Interviewer: The target is ribosome-binding factor A from the Parcubacteria group: MKRRAIQVAEELAHHAGVYLQRESNRTSLITVTRADVSPDLKNATIYVSVLPHEEEERAIAFVKRQRGLFREYLKSHSKLKFLPFIDFVIDEGEKNRQRVDDLTRT

The starting design is an 81-residue minibinder: MSEDELIKKLLKDMYNRFEDEEERKLFKSYYPLFFMNLKRIYRFLKSRGYSDAQILKALKEFLKILFENIVELAKEIRESQ

Computed backbone of the complex, before any changes:
Amino acid sequence: MKRRAIQVAEELAHHAGVYLQRESNRTSLITVTRADVSPDLKNATIYVSVLPHEEEERAIAFVKRQRGLFREYLKSHSKLKFLPFIDFVIDEGEKNRQRVDDLTRT
Amino acid sequence: MSEDELIKKLLKDMYNRFEDEEERKLFKSYYPLFFMNLKRIYRFLKSRGYSDAQILKALKEFLKILFENIVELAKEIRESQ
């Protein structure tokens, strides 16, 4: 069960990465860093990182509004029999994100 | 070296630093996502006028995040068995 959830999470992270690549804009970069899927396979959380950091709040609001469109994308691009409900969140476990932002400011 | 060659080298170096077979297996399945992420970061920073040295540093810092995520996920898998 846990192994299947990890496989589904990897597949969703990949699809989200491809999907968001198509939706990128000039002011910020949104990258998918990982995903988690609940053991019952009903819920998924996709973690994103945003450059620059100052665009984070706008970016997360945008990707949360994309949840329905991303789910539609999955119906035609994924072989998953049942699709979990999707949410997007900022990857807060990223210890070095502030240093990445510092590098990009110079 | 081309941007693709640089990114492949960085990911190969990361792969060689894993000490556990579960970590390596997970890395292989995440490789397409990691390659895409680094390529997008490279191109984004390049378009903003950052130097190759600045871009390389940023890619290496982002790789630390990806490395830690793989290690944590492998740990979760082992603890679930």

Where do they meet?

Designer: The binder's second and third helices cover the target strand around Leu29 to Ala35 and the neighboring helices. Every structure and binding effect here is computed, not measured. Each design is made from, and compared with, the best so far, called the reference.

Interviewer: What do F44E and L45I do?

Designer: Binder Phe44 rests on target Ser28, Leu29 and Leu51, and binder Leu45 on target Thr104. The modelled interaction gets far weaker, with no reliable pose. A charge beside two leucines is probably costly, though either substitution could be responsible.

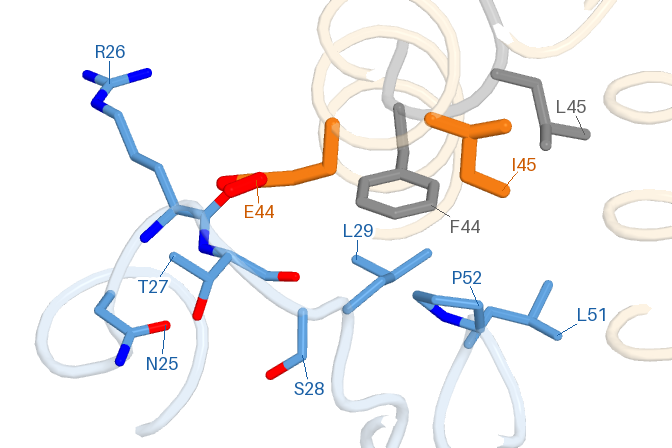
F44E and L45I near target Leu29 and Leu51, with old side chains gray, new ones orange and target residues blue. Throughout, dashed lines are the polar contacts of just the one model drawn; the text follows the consensus of the predictions, so the two can differ.

Interviewer: And S29H with Y30F?

Designer: Both original residues contact target Glu10. The modelled interaction weakens. That contact survives, and the histidine adds target Gln7 and the phenylalanine target Ile6, while binder Met36 leaves target Gln21. These contacts don't clearly explain the decline.

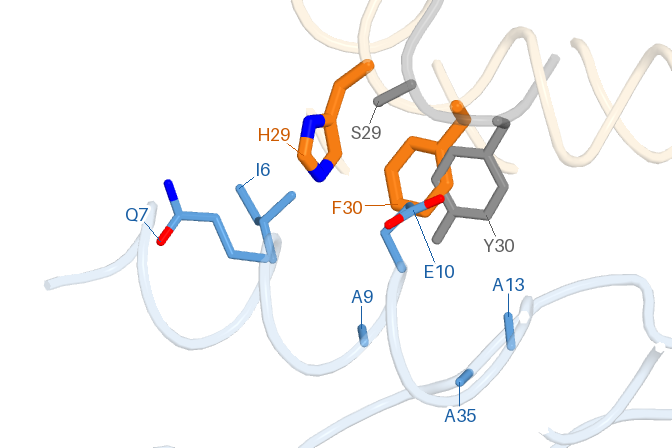
S29H and Y30F near target Ile6, Gln7 and Glu10.

Interviewer: What about I41H and E68F?

Designer: Binder Ile41 lies against target Leu29, while binder Glu68 has no lasting partner. This pair greatly weakens the modelled interaction and leaves the binder's placement uncertain. Histidine may be too polar for that hydrophobic contact, but its effect isn't isolated.

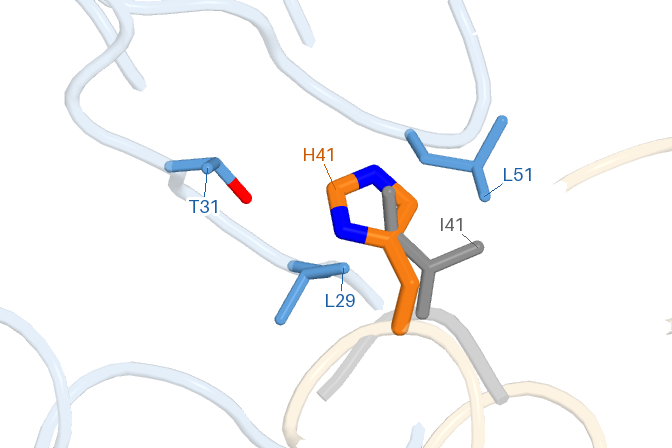
I41H near target Leu29, Thr31 and Leu51.

Interviewer: How do Y50F and Q54M fare?

Designer: In a binder loop, Tyr50 touches target Leu103, Thr104 and Thr106, hydrogen-bonding to the Thr104 backbone. Binder Gln54 grazes target Thr106. The modelled interaction gets weaker. Phenylalanine keeps only the packing against target Thr104, and methionine skims target Leu103, so the missing hydroxyl and reduced packing may contribute.

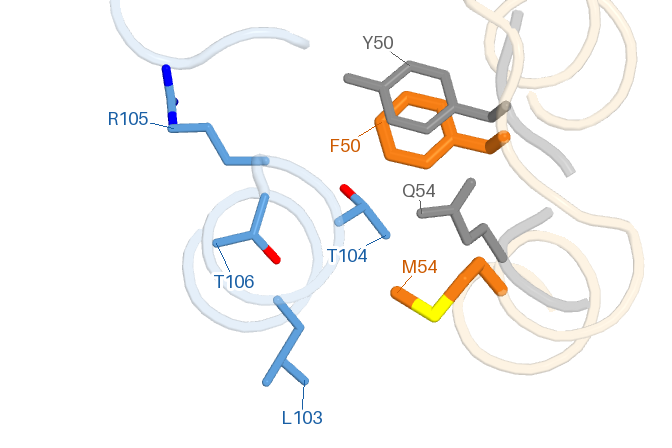
Y50F and Q54M near target Leu103, Thr104 and Thr106.

Interviewer: And L33I with K57I?

Designer: Binder Leu33 sits on target Ala13 and Val32, and binder Lys57 on target Leu103. The modelled interaction is much weaker, and no dependable pose emerges. Isoleucine branches close to the backbone, which might spoil the fit or the helix at either position.

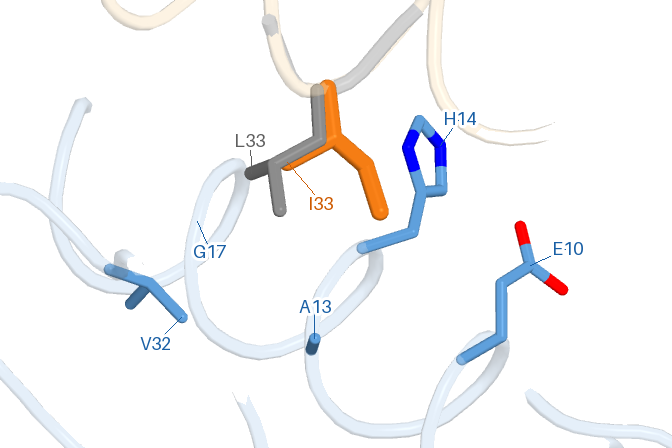
L33I, overlaid on the reference pose, near target Ala13 and Val32.

Interviewer: What happens with E61K and K64S?

Designer: Binder Glu61 brushes target Asn96, Arg99 and Val100, and binder Lys64 puts its positive charge near that same arginine. The modelled interaction gets stronger, making this the reference. The new lysine lightly touches target Arg97, Asp102 and Leu103, and the serine has no steady partner. Relief of charge repulsion is a plausible cause. Elsewhere, binder Asn69 gains a hydrogen bond to target Asp91, while binder Tyr50 loses its bond to target Thr104.

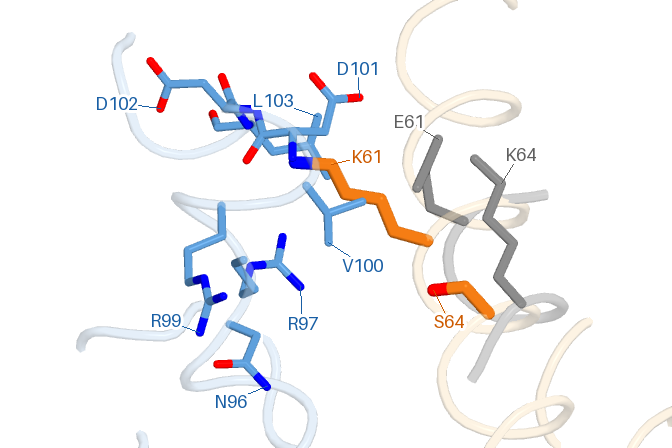
E61K and K64S near target Arg97, Arg99 and Asp102.

Interviewer: What about I65M and E68G?

Designer: Binder Ile65 now only grazes target Asp91, Gly93 and Glu94, and binder Glu68 remains unpartnered. The modelled interaction strengthens, and both substitutions carry forward. Methionine packs against target Thr33, Asp91 and Glu94, and its backbone hydrogen-bonds to target Arg97, which the glycine brushes. The longer side chain probably reaches this surface better, though glycine may also help.

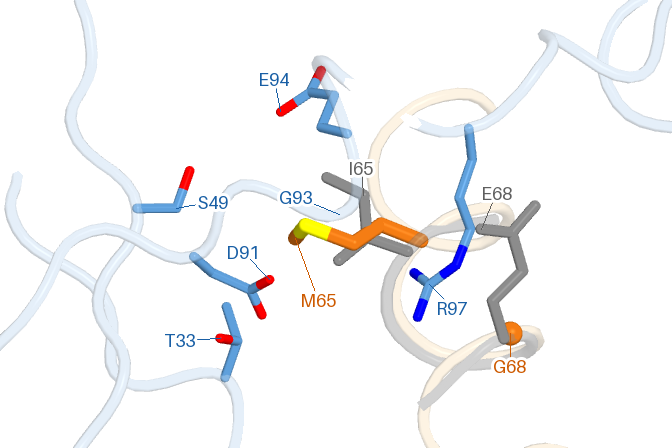
I65M and E68G near target Thr33, Glu94 and Arg97.

Interviewer: And S29G with F62Y?

Designer: Binder Ser29 contacts target Glu10, and binder Phe62 target Thr33. The result is a stronger modelled interaction and a new reference. Glycine hardly reaches the glutamate, but tyrosine keeps the ring's contact and adds a hydrogen bond to target Thr31. Binder Tyr30 also gains contact with target Arg34 and a bond to the target's Ala35 backbone. Either new bond could contribute.

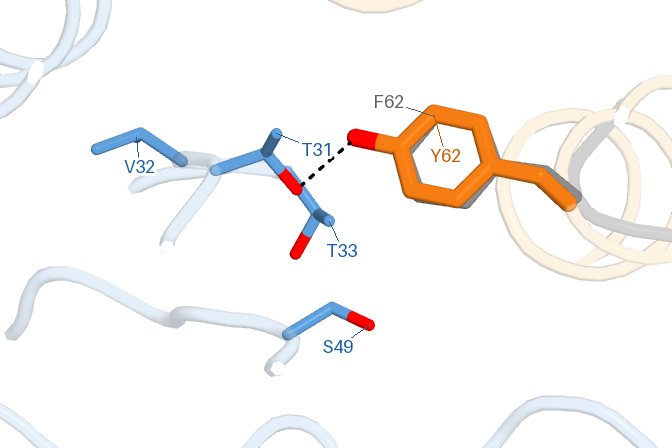
F62Y near target Thr31 and Thr33.

Interviewer: What do R17A and I77L do?

Designer: Binder Arg17, in the first helix, touches target Leu103, and binder Ile77 touches target Met1 and Ile6. The modelled interaction is about the same, so the reference stays. Of these contacts only the one with Ile6 remains, suggesting the others add little.

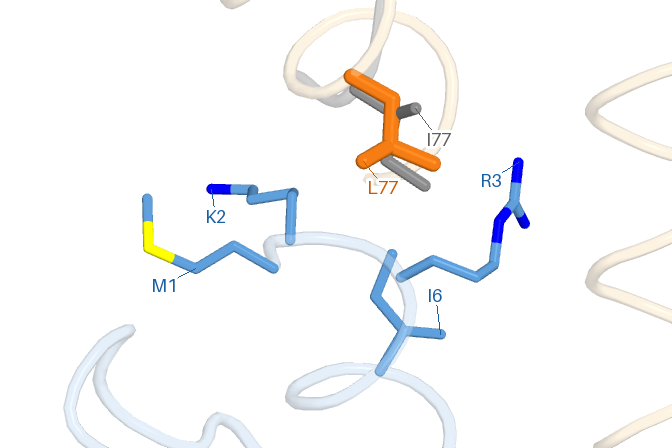
I77L near target Met1 and Ile6.

Interviewer: How about E23S and Y30M?

Designer: Binder Glu23 has no regular partner, whereas binder Tyr30 engages target Glu10, Arg34 and the Ala35 backbone. The modelled interaction hardly changes, and neither is kept. Serine stays free and methionine retains only Glu10, so the tyrosine's bond appears dispensable. A regained contact between binder Tyr50 and target Thr104 may compensate.

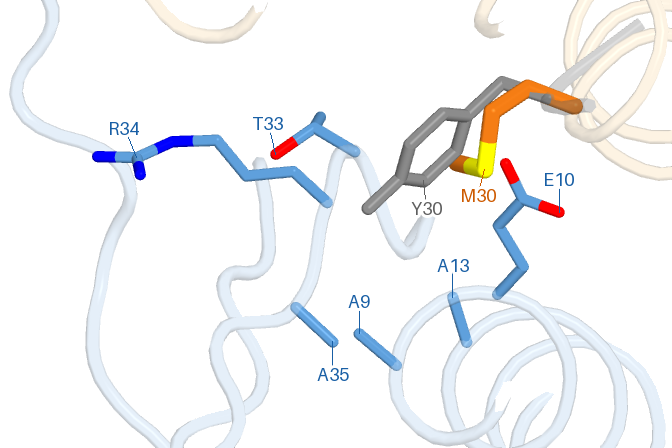
Y30M near target Glu10, Arg34 and Ala35.

Interviewer: And L33F with M36R?

Designer: Binder Leu33 fits against target Ala13 and Val32, and binder Met36 against target Gly17 and Val18. The modelled interaction weakens sharply, without a trustworthy pose. A bulky ring could crowd this nonpolar patch, and arginine's charge could suit it poorly.

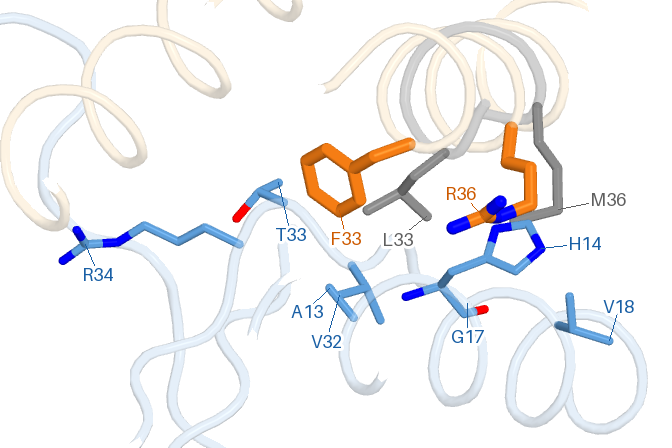
L33F and M36R, overlaid on the reference pose, near target Ala13, Gly17 and Val32.

Interviewer: What follows from F34N and S80M?

Designer: Binder Phe34 skims target Thr33, and binder Ser80 hydrogen-bonds to the target's Met1 backbone. The modelled interaction gets weaker. Asparagine has no steady contact, methionine meets target Lys2, and the pose shifts, breaking the bond from binder Tyr62 to target Thr31. Perhaps the lost ring supported the binder's own helix packing.

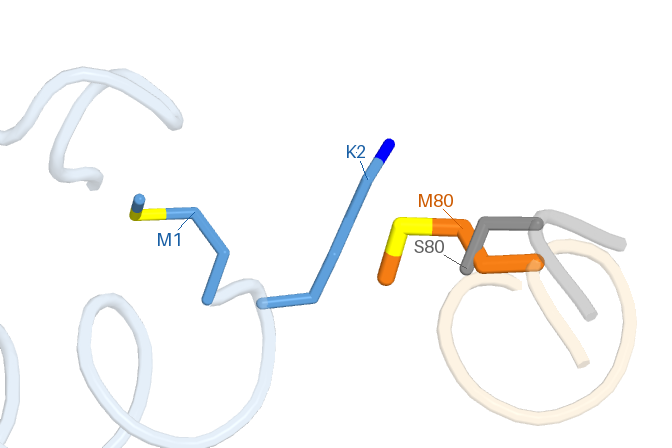
S80M near target Met1 and Lys2.

Interviewer: And K61V with S80G?

Designer: Binder Lys61 has no persistent contact by now, and binder Ser80 has its bond to target Met1. The modelled interaction stays roughly level, leaving the reference in place. Valine meets target Val100, while glycine only brushes the methionine. The serine's bond may be minor, or offset by the new packing.

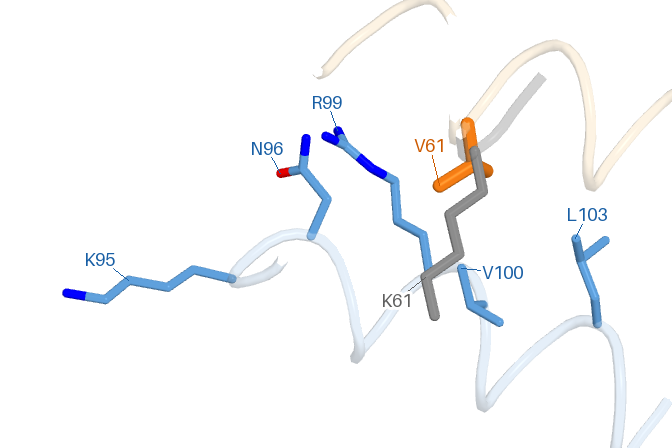
K61V near target Arg99 and Val100.

Interviewer: What about E19L and E72D?

Designer: Neither binder glutamate holds a target contact. There is little change in the modelled interaction, and the reference stands. Leucine stays unengaged, while aspartate forms a salt bridge with target Arg97. Contacts lost by binder Tyr30 and Met36 may cancel that gain.

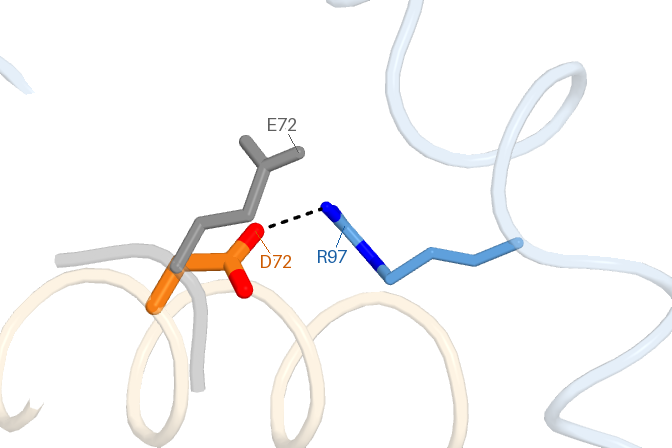
E72D near target Arg97.

Interviewer: How do F44M and E76K fare?

Designer: Binder Phe44 covers target Thr27, Ser28, Leu29 and Leu51, and binder Glu76 grazes target Met1. The modelled interaction holds about steady, so neither carries forward. Lysine finds no partner, but methionine still touches both leucines, suggesting that hydrophobic coverage matters more than an aromatic ring.

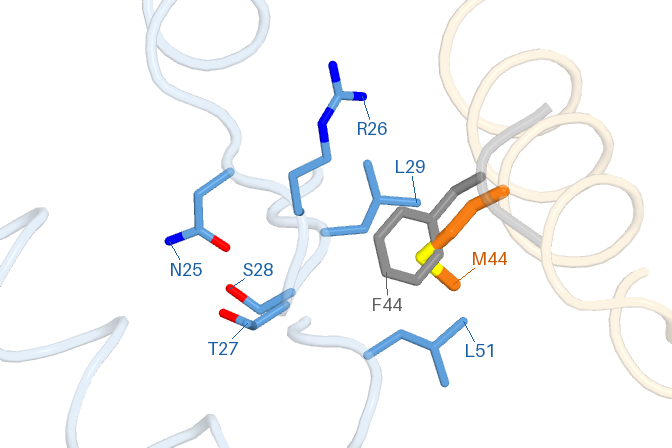
F44M near target Leu29 and Leu51.

Interviewer: And P32D with S80D?

Designer: Binder Pro32 just reaches target His14, and binder Ser80 bonds to target Met1. The modelled interaction is essentially unchanged, and the reference remains. Binder Asp32 keeps the faint contact, while binder Asp80 forms a salt bridge with target Lys2, apparently an even trade.

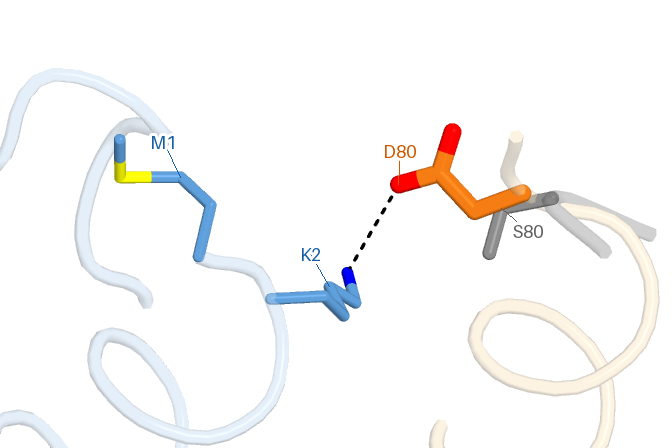
S80D near target Met1 and Lys2.

Interviewer: What do L33M and R40K do?

Designer: Binder Leu33 contacts target Ala13 and Val32. Binder Arg40 lies along target Gln21 and Leu29, hydrogen-bonding to target Ser24 and the Ile30 backbone. The modelled interaction comes out weaker. Methionine keeps leucine's contacts and adds target Thr33. Lysine keeps the packing but bonds to the target's Gly17 backbone instead. Losing arginine's branched hydrogen-bonding tip is a likely cost, though methionine may share the blame.

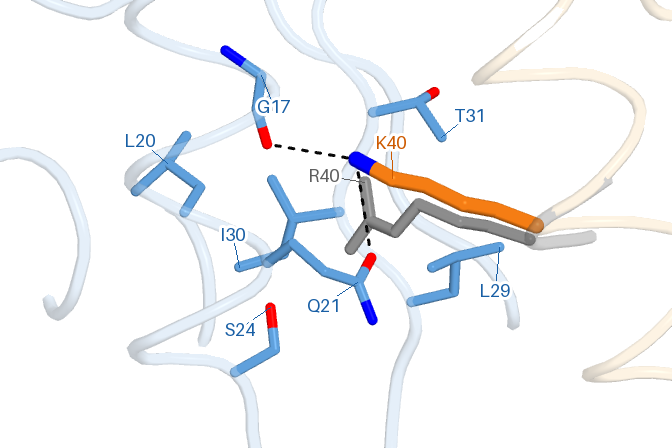
R40K near target Gly17, Ser24 and Ile30.

Interviewer: And A58E with G68K?

Designer: Binder Ala58 has no stable target contact, and binder Gly68 brushes target Arg97. The modelled interaction is much the same, so neither is adopted. Neither new side chain engages the target steadily, which probably explains the tolerance.

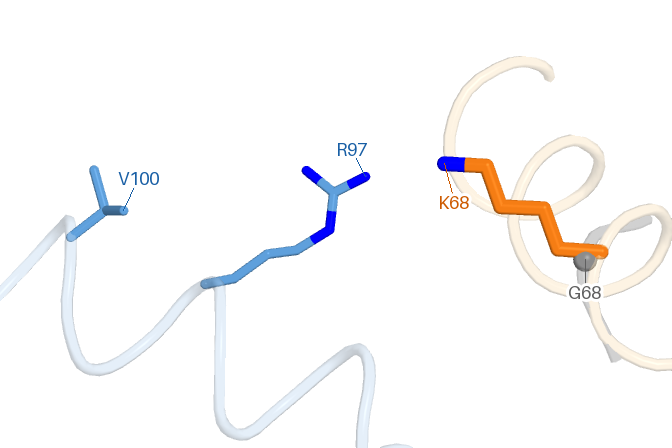
G68K near target Arg97 and Val100.

Interviewer: Which design is best overall?

Designer: The one carrying S29G, E61K, F62Y, K64S, I65M and E68G, whose modelled interaction is far stronger than the starting design's, with a confidently predicted interface: MSEDELIKKLLKDMYNRFEDEEERKLFKGYYPLFFMNLKRIYRFLKSRGYSDAQILKALKKYLSMLFGNIVELAKEIRESQ

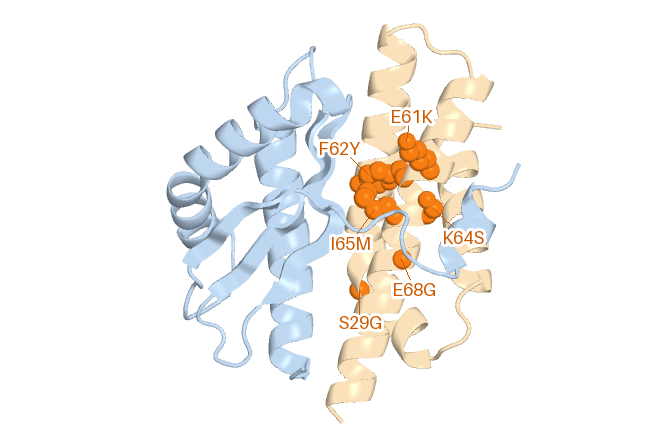
The final complex, with the target pale blue, the binder pale orange and side chains that differ from the start as orange spheres.

Interviewer: What does this target want from a binder?

Designer: Substitutions come in pairs, so individual roles are inferred. On the binder's second helix, the predictions favor leucine at 33 against target Ala13 and Val32, and nonpolar side chains at 36, 41 and 44, with phenylalanine or methionine at 44 covering target Leu29 and Leu51. Binder Arg40 and the untested Asn37 supply hydrogen bonds to the target strand's backbone.

On the third helix, they favor tyrosine at 62 bonding to target Thr31, methionine at 65 reaching target Thr33 and Glu94, and a small neutral residue at 64 rather than a positive charge near target Arg99. They disfavor charged or polar groups in the hydrophobic patches, reshaping binder Leu33, and possibly removing binder Phe34. Extra salt bridges at the rim bring no clear predicted gain.